# Fitting a helical minibinder to a DinB family protein

The starting design was an 88-residue minibinder with four helices and an acidic tail, set against a bacterial DinB family protein.

Target sequence: MPENGSTLAVFYENWLNYQNLLIKAIAPLSSEQLTQRADPRLRSIDTIMRHIIGARARWFYLMMGIGGEEFANLGGWDRRDAPERSAAELVHGLEKTWSVMYEAISSWTEEDWHITYQNDPGDEPETLTRQWIIWHLIEHDIHHGGEVSLTLGMHGLQAPDL

Starting design: MKEANKVIFKVVKEKQDSGSEEWEKEAIAEIKKYAKEQGFDKKQRRIAAKKAMVDVSATKNTGDSEKAIKLFKNMVSDDDDDDDFLDF

All structures were computed, and the effect of each change was inferred from those predictions rather than measured.

From helix 2, binder K32 formed a salt bridge with target D120, while A49 and M53 of helix 3 rested against neighbouring target P121. Further along helix 3, binder S57 and N61 hydrogen-bonded to the target's backbone around Y61 and L62. Helix 4 laid F72 against those same target residues, and M75 against target R58 and R79. The binder's tail reached target H51, W59 and H136.

## Helix 4 and the tail

The T62V+M75Y variant was predicted to engage the target far less strongly than the starting design. Binder T62, in helix 3, had leaned on target Y61, and M75 on two target arginines. Valine removed a hydroxyl, while tyrosine replaced a flexible chain with a ring. No reliable pose emerged to show which mattered, and both changes were dropped.

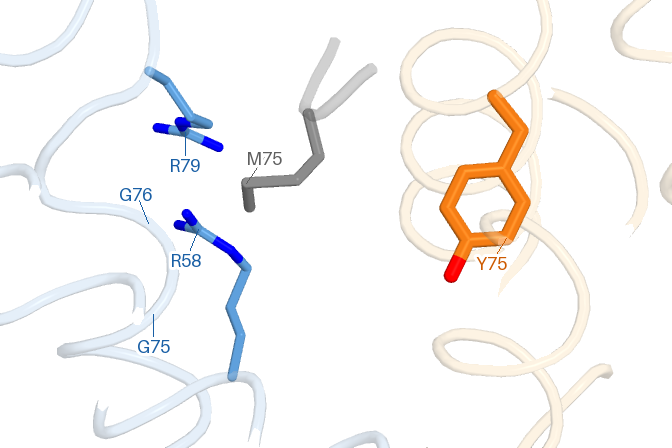
M75Y overlaid on the earlier pose, with the old side chain gray, the new one orange, and target R58, G75, G76 and R79 blue. In every panel, a dashed line is a polar contact in that particular model; a bond that most other predictions lack is treated as absent in the text.

For I28A+L86F, the predicted outcome was a large loss of affinity. Binder I28, in helix 2, had only grazed target D120, but L86 in the tail had nestled against target W59, L62 and M63. A rigid ring may have fitted that patch poorly, or alanine may have loosened the binder's fold. The mutant could not be placed with confidence.

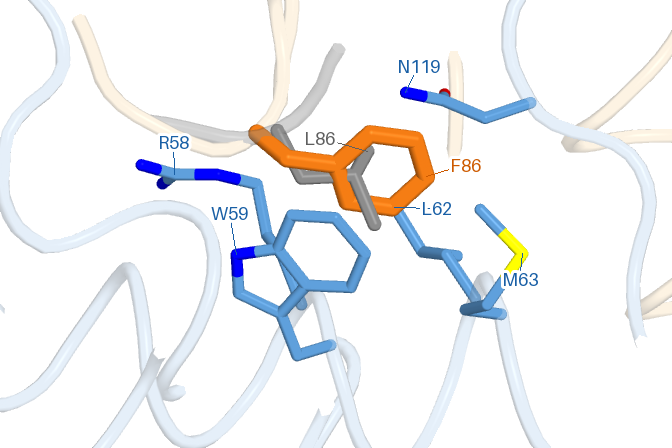
L86F beside target R58, W59, L62 and M63.

With D84E+D87L, predicted affinity stayed about where it was. Leucine gave up the tail's hydrogen bonds from D87 to target H51, W59 and H136, while the longer binder E84 just reached target H144. Those bonds apparently contributed little overall. The starting design remained the running best.

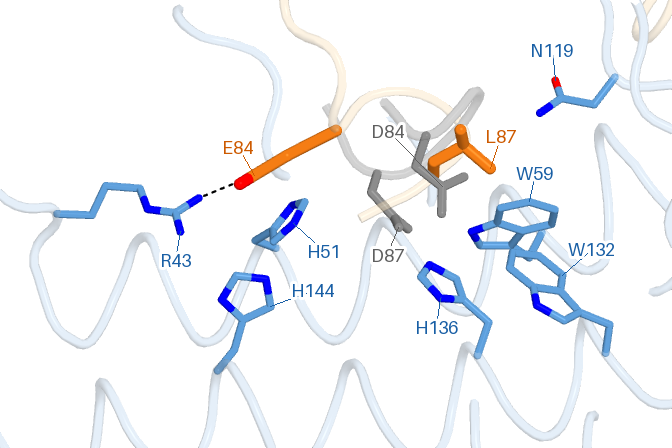
D87L+D84E with target H51, W59, H136 and H144.

Following M75I+F85W+D87M, modelled binding was enhanced, making this the running best. Binder I75 still lay against target R58 and R79, and binder F72 gained contact with target G75. Yet in the tail, W85 only brushed target W59 and N119, and M87 had no lasting partner. The contacts did not readily explain the gain or single out one change.

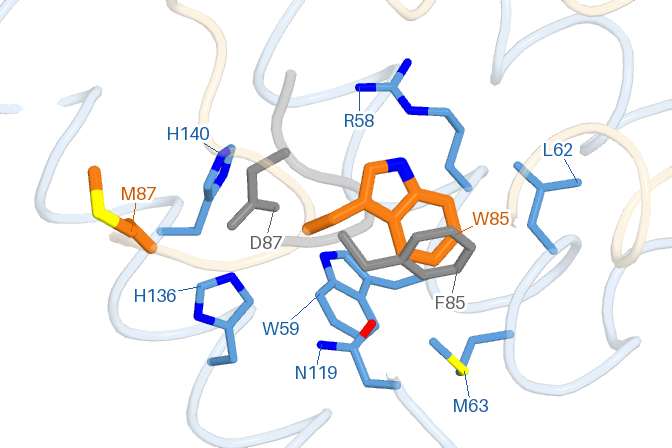
F85W+D87M near target W59, M63, N119 and H136.

The computed verdict on F9K+F88S was greatly reduced binding, with no dependable pose. Neither binder F9, in helix 1, nor the terminal F88 had a stable hold on the target in the running best. Putting a charge in place of F9 might have disturbed the fold, but the contacts offered no explanation.

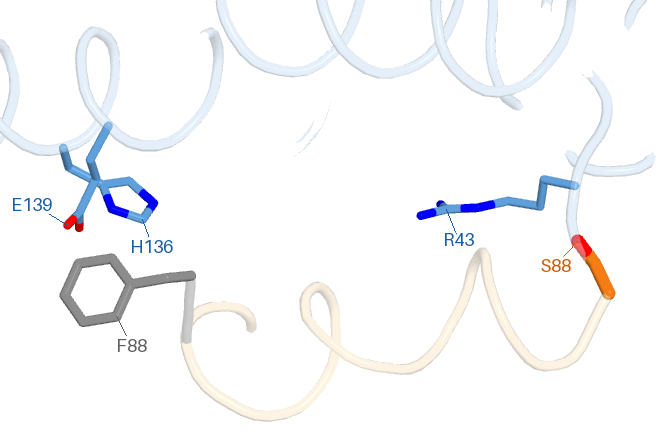
F88S overlaid on the earlier pose, with target R43, H136 and E139.

The N74R+F88Y mutant was expected to bind much more weakly than the running best. Binder N74, in helix 4, had skimmed target R79, R80 and D81, so another arginine there could have met repulsion. Tyrosine added a hydroxyl to the unanchored end of the tail. Without a trustworthy pose, the cause stayed open.

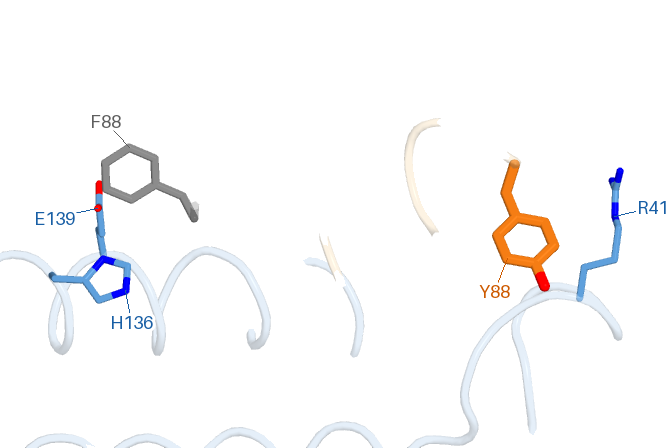
F88Y overlaid on the earlier pose, with target R41, H136 and E139.

## Around target Y61 and L62

With N61G+K73F+L86M, predicted affinity fell sharply and the binder's placement became uncertain. Binder N61 had hydrogen-bonded to the backbone of target Y61 and L62, whereas K73 in helix 4 and L86 in the tail had made only glancing contacts. Glycine removed the side chain resting on target Y61 and may also have loosened helix 3.

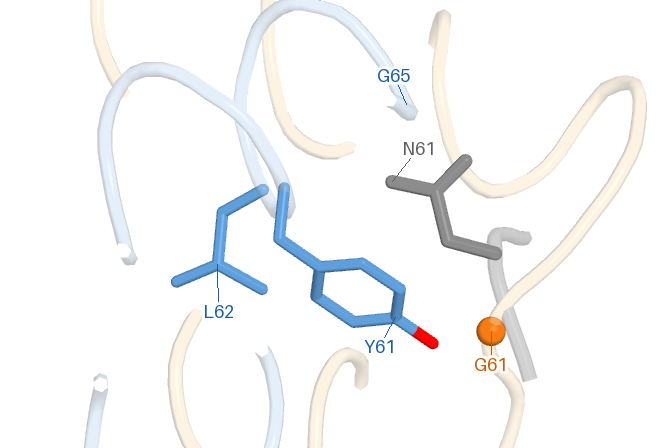
N61G overlaid on the earlier pose, with target Y61, L62 and G65.

Following K25R+A58S+F88H, computed binding was greatly reduced. Binder K25, in helix 2, had lightly touched target Q118, and A58, in helix 3, target L62. Serine brought a hydroxyl toward a greasy side chain, a possible mismatch, while arginine kept the charge and histidine made the tail's tip more polar. No convincing pose separated these effects.

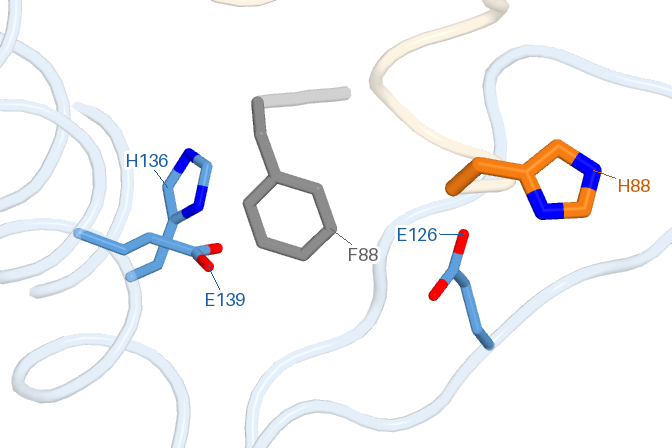
F88H overlaid on the earlier pose, with target E126, H136 and E139.

The verdict on V54L+N61P was much weaker predicted binding, again without a settled pose. Both changes lay in helix 3. Leucine added bulk where binder V54 had just met target L62. Proline, which lacks a backbone amide hydrogen, may have distorted the helix where it held target Y61.

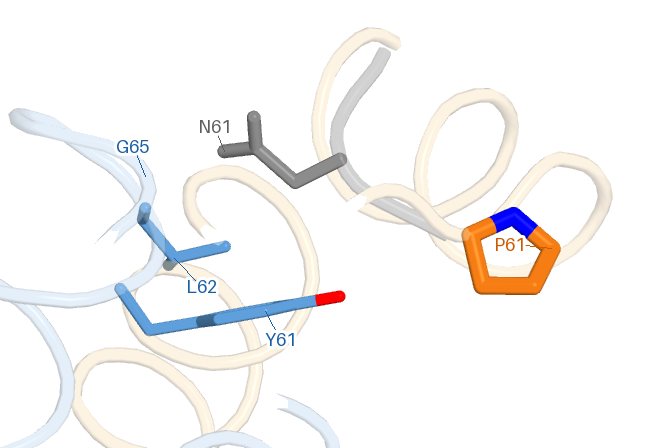
N61P overlaid on the earlier pose, with target Y61, L62 and G65.

The K73E+I75Y variant was modelled as engaging the target less strongly than the running best. Binder Y75 spread across target L62, G75 and G76 and hydrogen-bonded to the backbone of target A72 and G76. However, binder E73 lost the lysine's faint contact with target R79, and binder K32 lost its bond to the backbone of target D120. Extra local contacts did not guarantee a better interface.

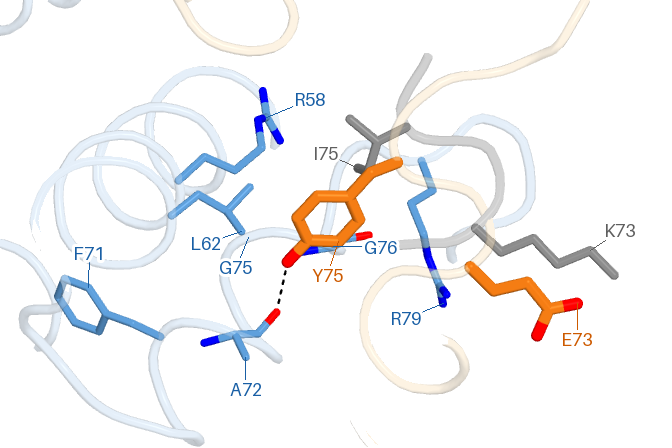
I75Y+K73E among target R58, L62, A72, G76 and R79.

For K32N+S57F+N61I, the prediction was a large loss of affinity, with no credible pose. Asparagine could not reproduce the salt bridge from binder K32 to target D120. In helix 3, phenylalanine put a ring where a small serine had met target L62, and isoleucine removed the amide beside target Y61. Lost charge pairing and crowding were both plausible causes.

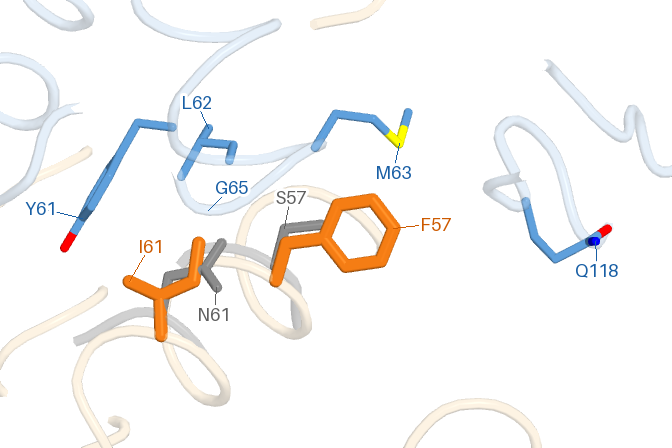
N61I+S57F beside target Y61, L62, M63 and G65.

With A58I+K73I, computed affinity dropped steeply. Binder A58 and K73 had made only slight contact with target L62 and R79, respectively. Isoleucine branches close to the backbone and suits helices less well than either original residue, which may have mattered, but the complex was too uncertain to tell.

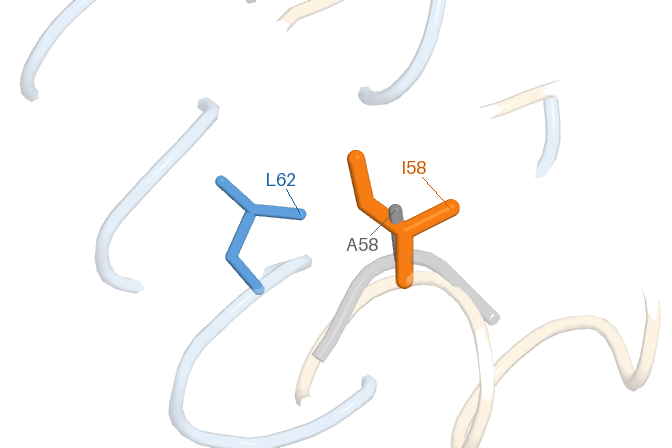
A58I beside target L62.

## The target's N119 edge and the face opposite helix 4

Following M53Q+N74M, predicted binding was enhanced, and both changes joined the running best. Where methionine had simply rested on a polar stretch, binder Q53 hydrogen-bonded to target N119 and the backbone of D120. Binder M74 settled against target A72 and N73, with its backbone bonded to target R79.

The pose shifted too: helix 2 gained packing against target Q118 and D120, although binder K32 lost its bonds to the target's backbone. Each new side chain seemed better matched to its surroundings, but their shares of the gain could not be separated.

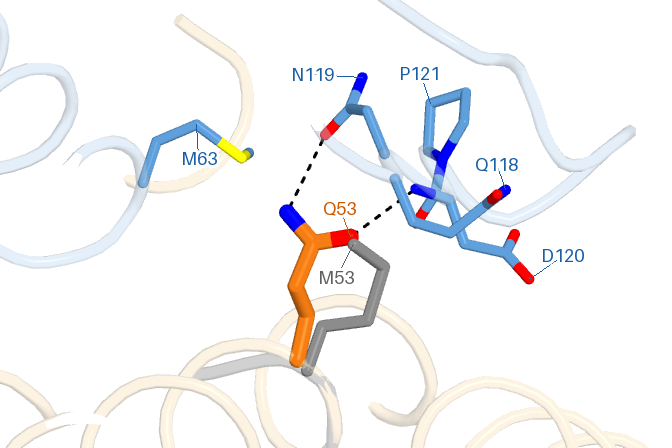
M53Q with target Q118, N119, D120 and P121.

The computed verdict on K25E+I75Y+W85F was essentially unchanged binding, so the running best stood. Binder Y75 again reached target G75 and G76 and the backbone of A72. Meanwhile, binder E25 loosened from target Q118, and F85 made its backbone bond to target R79 instead of R58. Gains and losses may have cancelled.

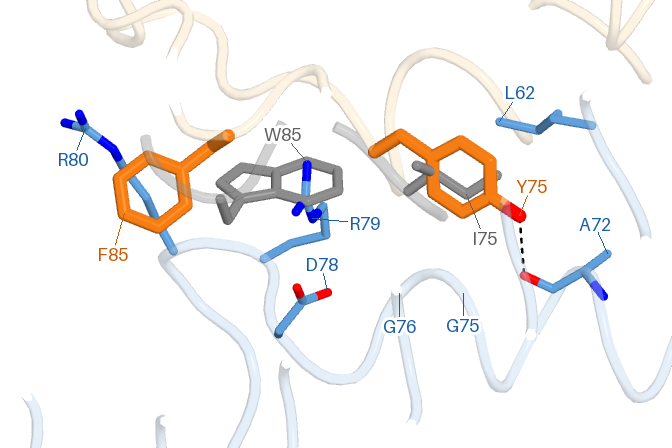
I75Y+W85F among target L62, A72, G76, D78 and R79.

The Q53M+M74N+I75L mutant was predicted to engage the target far less strongly than the running best. The pose moved, binder M53 lacked glutamine's hydrogen bonds, and binder N74 left target A72 and N73 for R80 and D81. Binder L75 met target R58 and R79 instead of L62. This supported the value of the Q53 and M74 pair, though leucine may have shared the blame.

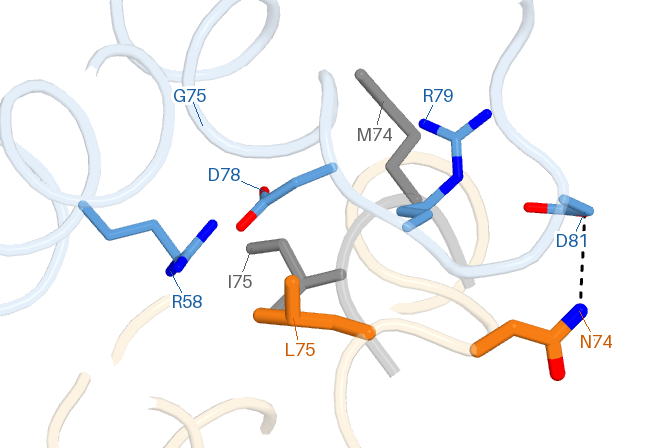
I75L+M74N with the old binder overlaid on the new pose, near target R58, R79 and D81.

For K25L+M74I+I75T, the expected outcome was a large loss of affinity, and no reliable pose was found. All three binder positions had been in contact: K25 with target Q118, M74 with target A72 and N73, and I75 with target L62. Isoleucine may have lacked methionine's reach, and threonine offered less hydrophobic surface. The running best was retained.

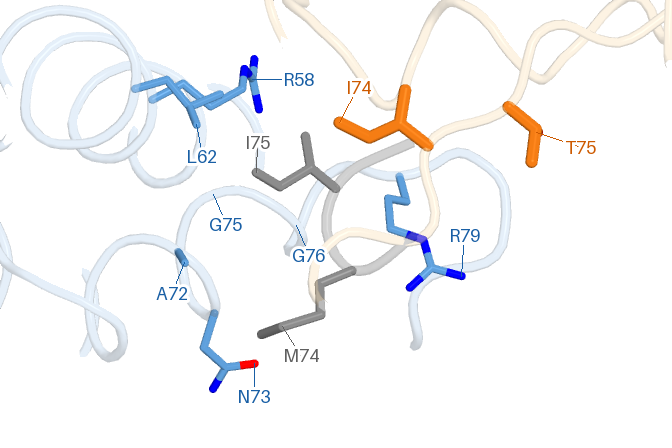
I75T+M74I overlaid on the earlier pose, with target L62, A72, N73 and R79.

## Between target Y61 and E69

With A58L+L71Q, predicted affinity rose, and both changes were carried forward. Binder L58 covered target Y61 and L62, where alanine had hardly reached. In helix 4, Q71 kept contact with target Y61, added a hydrogen bond to it, and lay against target E69 and A72. Leucine branches further out than the isoleucine tried at binder position 58, perhaps an easier fit, though neither was tested alone.

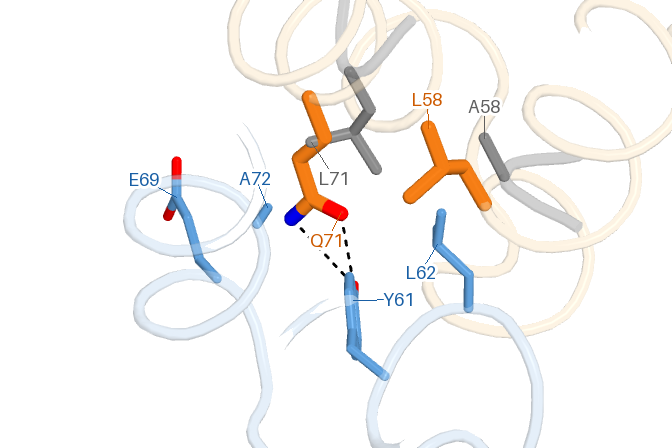
L71Q+A58L against target Y61, L62, E69 and A72.

Following N61V+K70E+F88S, modelled binding was about the same, and the changes were not kept. Binder V61 still touched target Y61 but lost the hydrogen bond. In helix 4, E70 replaced a salt bridge to target E69 with a like charge, and in the tail, S88 gave up phenylalanine's contacts with target W59, L62 and M63. The contacts did not explain why these losses cost so little.

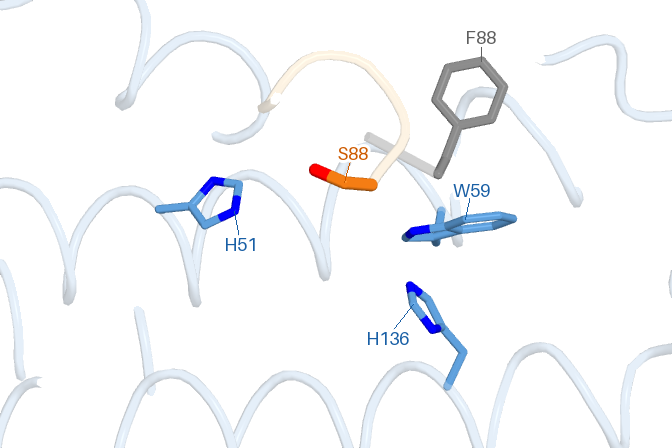
F88S with the old binder overlaid on the new pose, near target H51, W59 and H136.

## The whole interface

The best design combined M75I+F85W+D87M, M53Q+N74M and A58L+L71Q. It was predicted to bind far better than the start, with a confidently modelled interface.

Final design: MKEANKVIFKVVKEKQDSGSEEWEKEAIAEIKKYAKEQGFDKKQRRIAAKKAQVDVSLTKNTGDSEKAIKQFKMIVSDDDDDDDWLMF

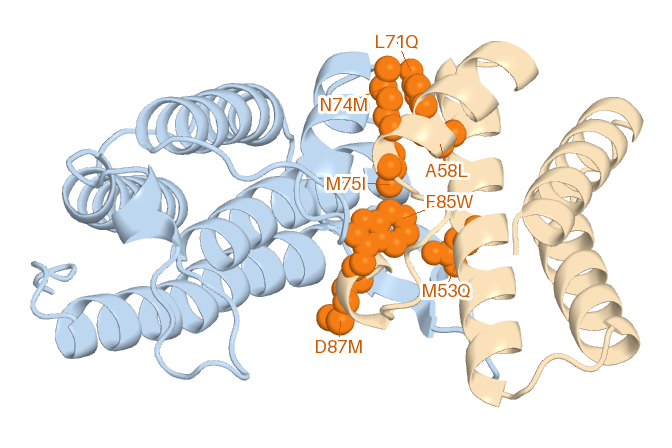
The final complex, with the target pale blue, the binder pale orange and side chains that differ from the start as orange spheres.

The predictions favored hydrophobic cover over target Y61, L62 and A72, supplied by binder V54, L58, M74 and I75. Around it, they favored polar side chains with specific partners: lysine at binder position 32 for target D120, glutamine at 53 for target N119, and glutamine at 71 for target Y61. A small serine at binder position 57 bonded to the target's backbone. Because changes came in groups, these preferences were clearest as combinations.

Binder position 61 accepted asparagine or, in one setting, valine, both touching target Y61. The tail's contacts varied between designs, and neither the bonds of binder D87 nor the salt bridge of binder K70 appeared essential. Tyrosine at binder position 75 could add contacts but never featured in an improvement.

The predictions argued against combinations that put glycine or proline at binder position 61, removed the K32 charge while enlarging S57, or gave up Q53 and M74 together. Above all, they favored well-formed helices that paired hydrophobic packing with hydrogen bonds at its edges.